Q: What chemical problem does the ribonuclease P protein component from Opitutae pose for a binder?

A: This RNA-binding protein offers a surface crowded with arginines and lysines, interspersed with nonpolar patches. A binder has to cover those patches while accommodating the positive charge around them.

Q: The target sequence is: MRFRACQRLRANKDFAILRRTGKRYPFSGFLGQATVNEGGGRRRLGLRVGRKVGNSVTRNRLKRILRELFRLQQNELPESCDLVVVAHPSLVSMKHKPVEDDFKKLCERIRARTIT

The starting design, an 87-residue minibinder, is: SEIERLLKILKKYIELAEEDTEYLNAAWRAFDEVVLEYPEEGEPEEYTEAINELYDALMKIEFPDDDEVYYDADGGDDDDDDDDDDQ

The predicted pose of the binder on its target:
């Protein structure tokens, strides 16, 4: 909680760099973009859910779903990585299970690149 | 080459989406095809800058003024403050 003001400013710079240099993982409802850092960091998540996706109720629901998937599946990610999930407007109409499966694939693909 | 053809199609859909956001999903689908066709590093770098420029254009269409949200693995209870009333 105490990171909100300072971390948002630093997070915006970090996400701008990630947007430019991170590996892209396209899915039908969202685009994942990730960079794996050297050890000693932590897993960070950025969510981009714009007004074109839906109203504020819909956007907050999607953010909650994505944060929960990250929490539940983060052990599938490298220990030190940055991940941004960019929601597409099509995400609104997707069922929860396909989104969950795609998020799991996202984590698996990010980890696979760390190993190889 | 097929990736150069896809980049031309993507640029066309981005131009359409700039005028009518109903094209935004189609532009993302075209972007996905480019990303899948263009392998990551280890391939010639001449396409990386073009892809990044078109990605930035798409992001600007979808997020013209939105702030980014940062979320730590600690799972803090952060709410973003971009709650606009939608119609």
């Amino acid at each position: 909680m105490r990171f909100r003001a300072c971390q948002r400013l630093r997070a915006n710079k970090d996400f701008a760099i990630l947007r430019r240099t991170g590996k892209r993982y396209p899915f039908s409802g969202f685009l994942g973009q990730a960079t794996v850092n050297e050890g000693g960091g932590r897993r960070r998540l950025g969510l981009r859910v714009g007004r074109k996706v839906g109203n504020s109720v819909t956007r907050n629901r999607l953010k909650r779903i994505l944060r929960e998937l990250f929490r539940l599946q983060q052990n599938e990610l490298p220990e030190s990585c940055d991940l941004v999930v960019v929601a597409h407007p099509s995400l609104v109409s997707m069922k929860h299970k396909p989104v969950e499966d795609d998020f799991k694939k996202l984590c698996e693909r990010i980890r696979a690149r760390t190993i190889t | 080459s097929e990736i150069e053809r896809l980049l031309k199609i993507l640029k066309k859909y981005i131009e359409l989406a700039e005028e009518d956001t109903e094209y935004l999903n189609a532009a993302w689908r075209a972007f996905d095809e480019v990303v899948l066709e263009y392998p990551e590093e280890g391939e010639p770098e001449e396409y990386t800058e073009a892809i990044n420029e078109l990605y930035d254009a798409l992001m600007k269409i979808e997020f013209p003024d939105d702030d980014e949200v940062y979320y730590d693995a600690d799972g803090g209870d952060d709410d973003d403050d971009d709650d606009d009333d939608d119609q």

How are substitutions judged?

A: Each variant is compared with the baseline, the best design so far. Nothing is measured in a lab: structures and outcomes alike are computed.

Q: Binder Tyr71 makes a backbone hydrogen bond with target Leu45 and packs against Leu45, Arg67 and Phe70. Does Y71F damage binding?

A: It doesn't; predicted binding is stable, and the baseline stays. Phe71 only grazes target Arg44 and Leu45, and the neighboring backbone pairing weakens. The contacts don't explain why this costs so little.

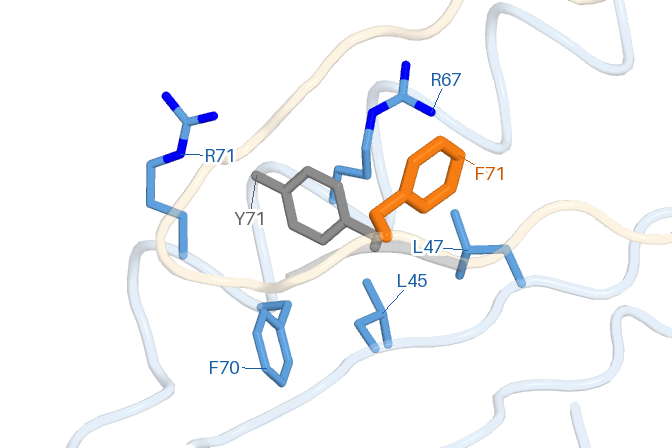
Y71F near target Leu45, Arg67 and Phe70, with the old side chain gray, the new one orange and target residues blue. Here and below, any dashes link polar atoms that lie close in one sampled model; the description keeps to bonds found in a majority of the models.

Q: Binder Gly75, in a loop, hydrogen-bonds through its backbone to target Arg71. With G75Y, does the binder hold on any differently?

A: Not in the prediction, so Gly75 stays. Tyrosine rests against target Phe3 and Gln7, perhaps making up for the lost bond.

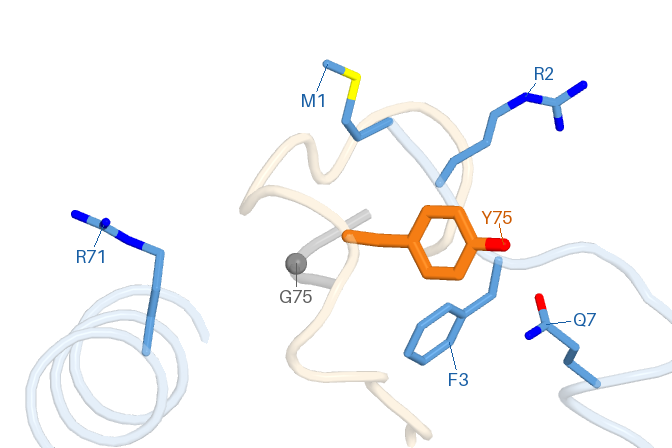
G75Y with target Phe3, Gln7 and Arg71.

Q: Binder Glu49 brushes target Arg20, while Ala73 pairs backbones with target Arg43 and touches Phe70. How does E49M with A73H change affinity?

A: It probably leaves predicted affinity unchanged, and neither is kept. Met49 finds no steady partner, and His73 only skims the target, suggesting the original contacts add little.

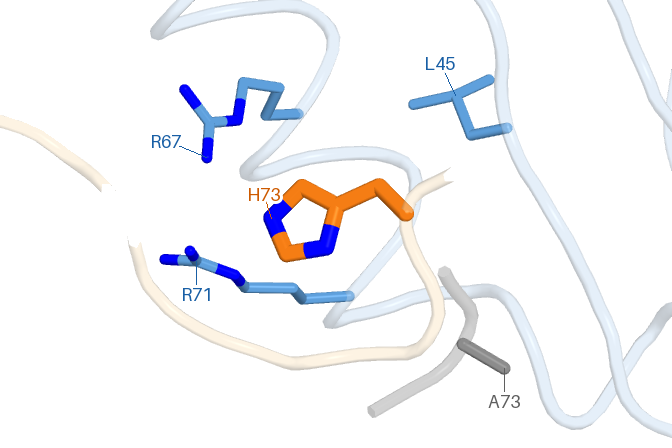
A73H near target Leu45, Arg67 and Arg71, with the old binder laid onto the new pose.

Q: Binder loop residue Phe63 packs against target Arg48, Val49, Gly50 and Val86, and Asp66 grazes Arg48. Is the F63R, D66G variant a stronger binder than the baseline?

A: No, it is predicted to be far weaker and is dropped. No reliable bound arrangement emerges. Swapping a well-packed ring for a positive charge while removing an acid plausibly clashes with this basic surface.

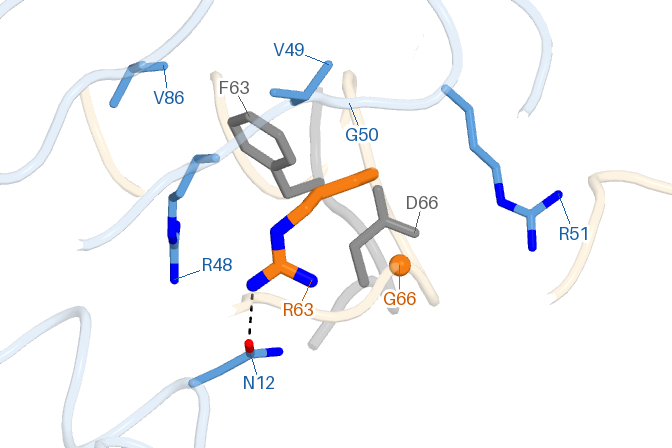
F63R and D66G with target Arg48, Val49, Gly50 and Val86.

Q: On the binder's second helix, Thr21 touches target Lys52 and Asp32 touches target Pro26. Is T21D with D32N an upgrade or a downgrade?

A: A predicted upgrade, and the new baseline. Asp21 forms a salt bridge with Lys52, while Asn32 keeps Pro26 and hydrogen-bonds to the backbone of target Phe27. Either could help, since one answers a charge and the other, unlike aspartate, can donate a hydrogen bond. The pose also shifts, costing binder Val69 and Tyr71 their backbone pairing.

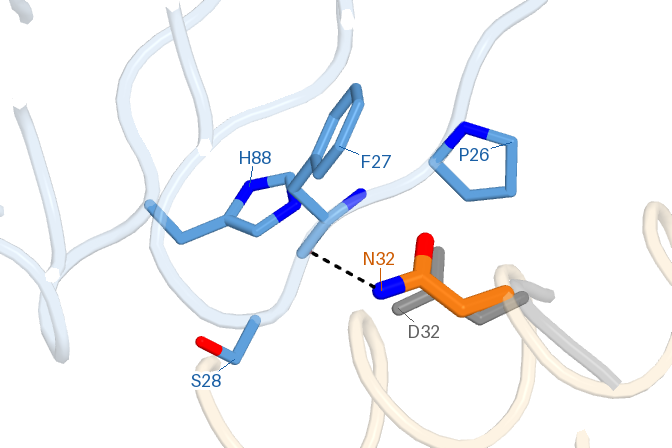
D32N with target Pro26, Phe27 and Ser28.

Q: Binder Val69 now leans on target Arg48, and Asp74 lightly touches target Phe3, Gln7, Arg42 and Phe70. In the model, does V69S with D74K tighten or loosen the complex?

A: Neither, so the baseline stands. Both new residues lack steady contacts, but the pose shifts and binder Asp66 pairs with Arg48, possibly compensating.

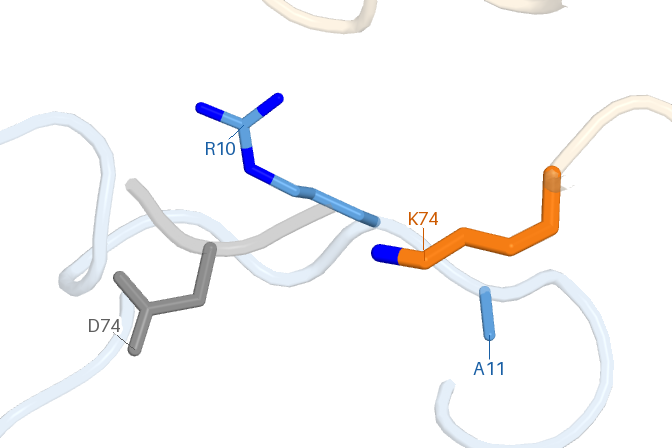
D74K near target Arg10 and Ala11, with the old binder laid onto the new pose.

Q: Binder Glu68 grazes target Val49, Arg59 and Lys63, and Val69 still rests on Arg48. Does E68M with V69S damage binding?

A: It doesn't; predicted binding improves, and both carry forward. In a shifted pose, Met68 nestles against target Phe15, Gly46, Leu47, Arg48 and Val84. Ser69 restores backbone pairing with Leu47 and hydrogen-bonds to Lys63. Methionine's flexible, nonpolar chain likely suits this patch and may help seat the adjoining strand, though neither substitution appears alone.

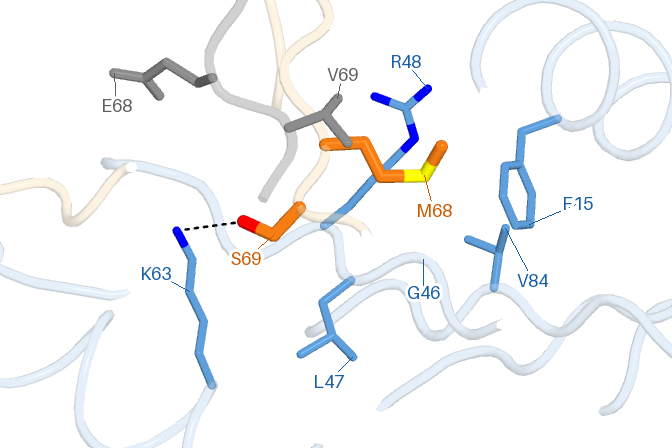
E68M and V69S with target Phe15, Leu47, Lys63 and Val84, the old binder laid onto the new pose.

Q: Binder Pro39, on the second helix, has no lasting target contact. With P39D, does the binder hold on any differently?

A: Yes, it is predicted to hold on better, and this becomes the baseline. Asp39 forms a salt bridge with target Lys23, and binder Glu43 now pairs with Lys23 and target Arg113. This acidic cluster apparently outweighs contacts lost between the binder's tail and target Met1 and Arg2.

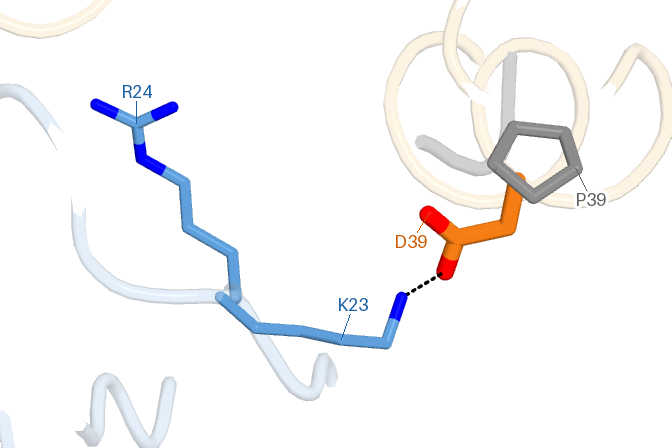
P39D with target Lys23 and Arg24.

Q: Binder Tyr55, on the third helix, packs against target Arg19, Arg24 and Leu31 and hydrogen-bonds to Gln33. Tail residue Asp80 brushes target Lys63. How does Y55F with D80P change affinity?

A: Predicted affinity barely moves, and neither is kept. Phe55 retains the packing without the hydrogen bond, and Pro80 still brushes Lys63. The ring seems to matter more than its hydroxyl.

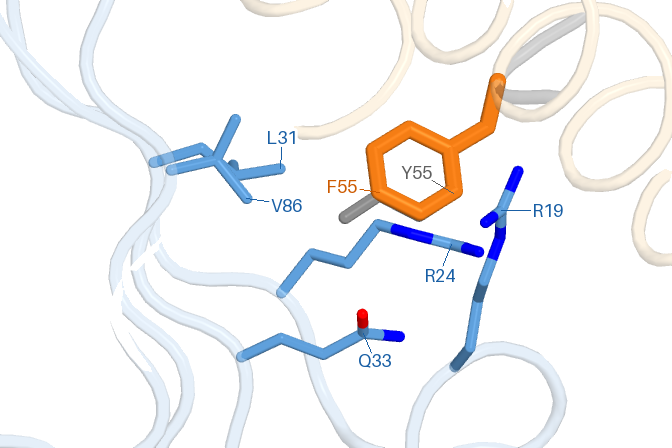
Y55F with target Arg19, Arg24, Leu31 and Gln33.

Q: Binder Asp66 now forms salt bridges with target Arg19 and Arg48. Is the D66G variant a stronger binder?

A: No, it is predicted to be equivalent, so Asp66 stays. Gly66 hydrogen-bonds to Arg48 through its backbone, and binder Asp56 pairs with target Arg20, perhaps offsetting the loss. This points to F63R as the earlier pair's problem, although the baseline has since changed.

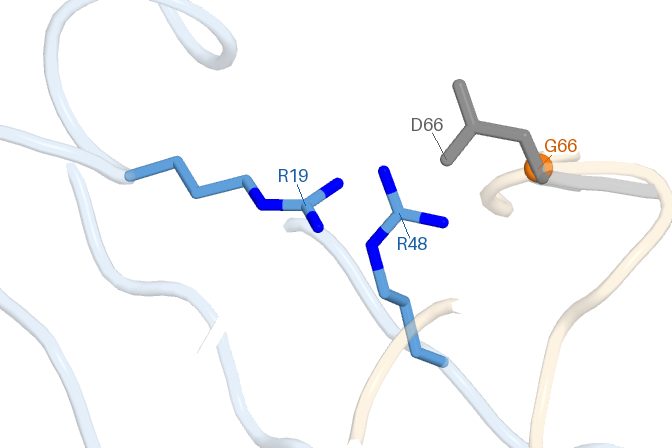
D66G with target Arg19 and Arg48.

Q: Binder Asp67's backbone hydrogen-bonds to target Arg48, and Tyr55 retains its packing and bond to target Gln33. Is Y55F with D67E an upgrade or a downgrade?

A: Neither; the prediction is a sideways move, and the baseline holds. Phe55 again packs without the bond. Glu67 keeps the link to Arg48, presumably because that doesn't involve its side chain.

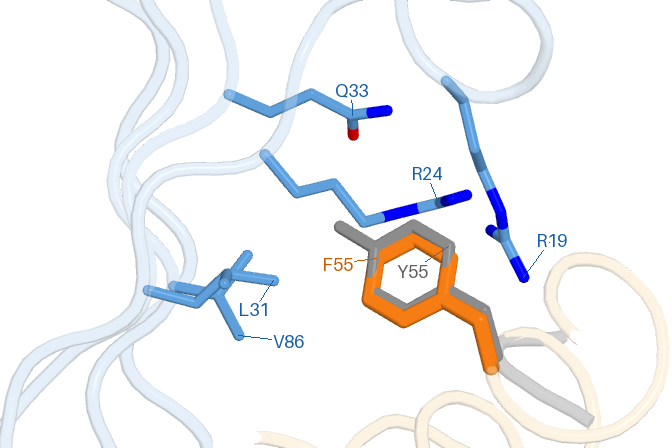
Y55F beside target Arg19, Arg24, Leu31 and Gln33.

Q: Binder Asn25 touches target Pro89 and Ser90 and hydrogen-bonds to Ser90's backbone, while binder Glu62 rests on target Lys52. In the model, does N25S with E62M tighten or loosen the complex?

A: It loosens the complex, and the pair is discarded. Ser25 only grazes target His88, Met62 makes glancing contacts, and binder Met59 loses its packing on target Arg19 and Arg48. Serine may be too short to replace the amide.

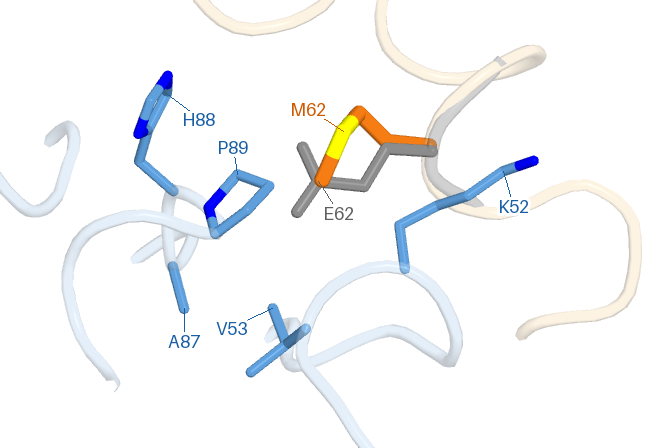
E62M with target Lys52, His88 and Pro89.

Q: Binder Glu62 lies against target Lys52 in the baseline. Does E62M alone damage binding?

A: It doesn't; predicted binding is stable, and Glu62 stays. Met62 packs against Lys52 and target Pro89, so charge seems optional here. That implicates N25S in the preceding loss, alone or in combination.

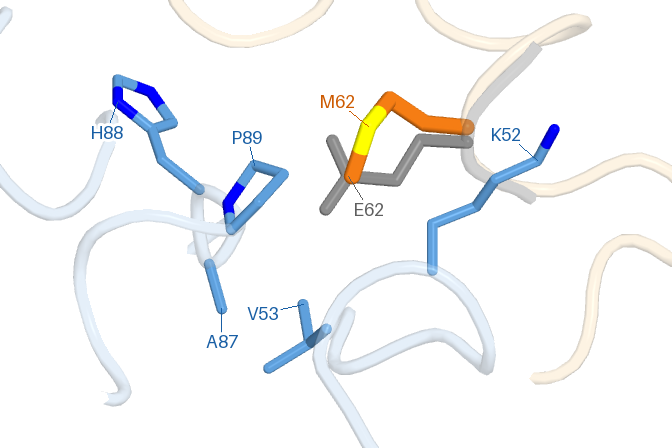
E62M beside target Lys52, Val53 and Pro89.

Q: Binder Asp74 now has no steady partner, and Asp80 brushes target Lys63. With D74K and D80P, does the binder hold on any differently?

A: Not really, by the prediction, and neither is adopted. Lys74 grazes target Gly41 and Pro80 makes no lasting contact. Even a charge reversal seems tolerable at this fringe.

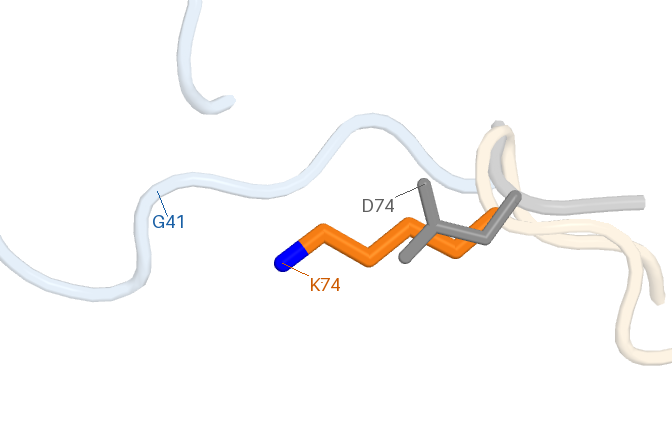
D74K with target Gly41.

Q: Binder tail residue Asp79 has no regular target contact. How does D79G change affinity?

A: Probably not at all in the prediction, so Asp79 stays. Glycine is equally unengaged, consistent with a loose tail.

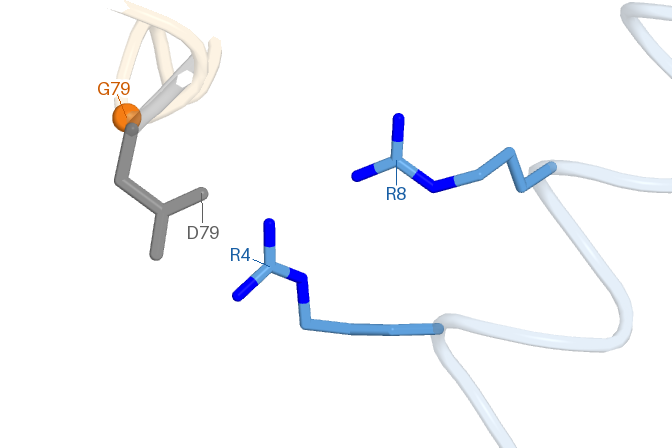
D79G with target Arg4 and Arg8.

Q: Binder Ile61, on the third helix, just reaches target Lys52. Is the I61L variant a stronger binder?

A: No, it is predicted to be equivalent and isn't kept. Leucine makes the same faint contact, as might be expected of a similar side chain at the interface's edge.

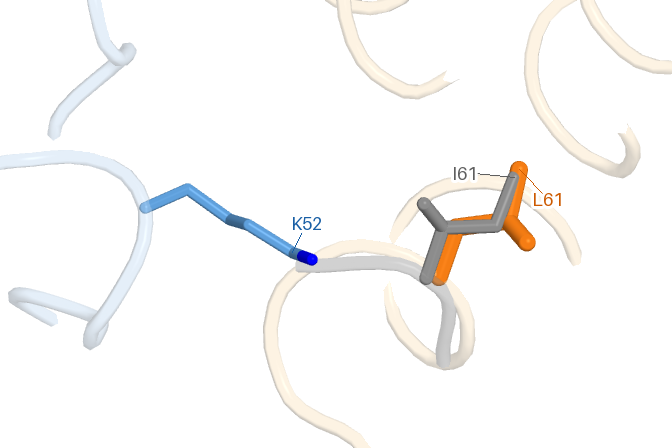
I61L with target Lys52.

Q: Which design is best overall?

A: The one carrying T21D, D32N, E68M, V69S and P39D, predicted to bind far better than the start: SEIERLLKILKKYIELAEEDDEYLNAAWRAFNEVVLEYDEEGEPEEYTEAINELYDALMKIEFPDDDMSYYDADGGDDDDDDDDDDQ

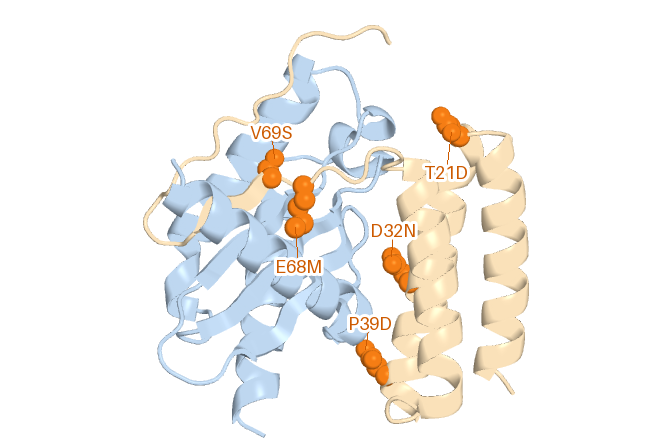
The final complex, target pale blue and binder pale orange, with side chains that differ from the start as orange spheres.

Q: What does this target want from a binder?

A: The predictions favor nonpolar packing bordered by well-placed acids. Binder Trp28 and Phe63 cover target Val86, an aromatic ring at 55 lies against target Arg19, Arg24 and Leu31, and Met68 covers target Phe15 and Val84. Binder Asp21 meets target Lys52, while Asp39 and Glu43 meet target Lys23.

The favored design also bonds to the target's backbone, through the amides of Asn25 and Asn32 and the main chain of Ser69, Tyr71 and Ala73. The predictions argue against a positive charge at binder position 63 or a shorter side chain at 25, though both lessons come from paired substitutions. Changes to the acidic tail make little predicted difference.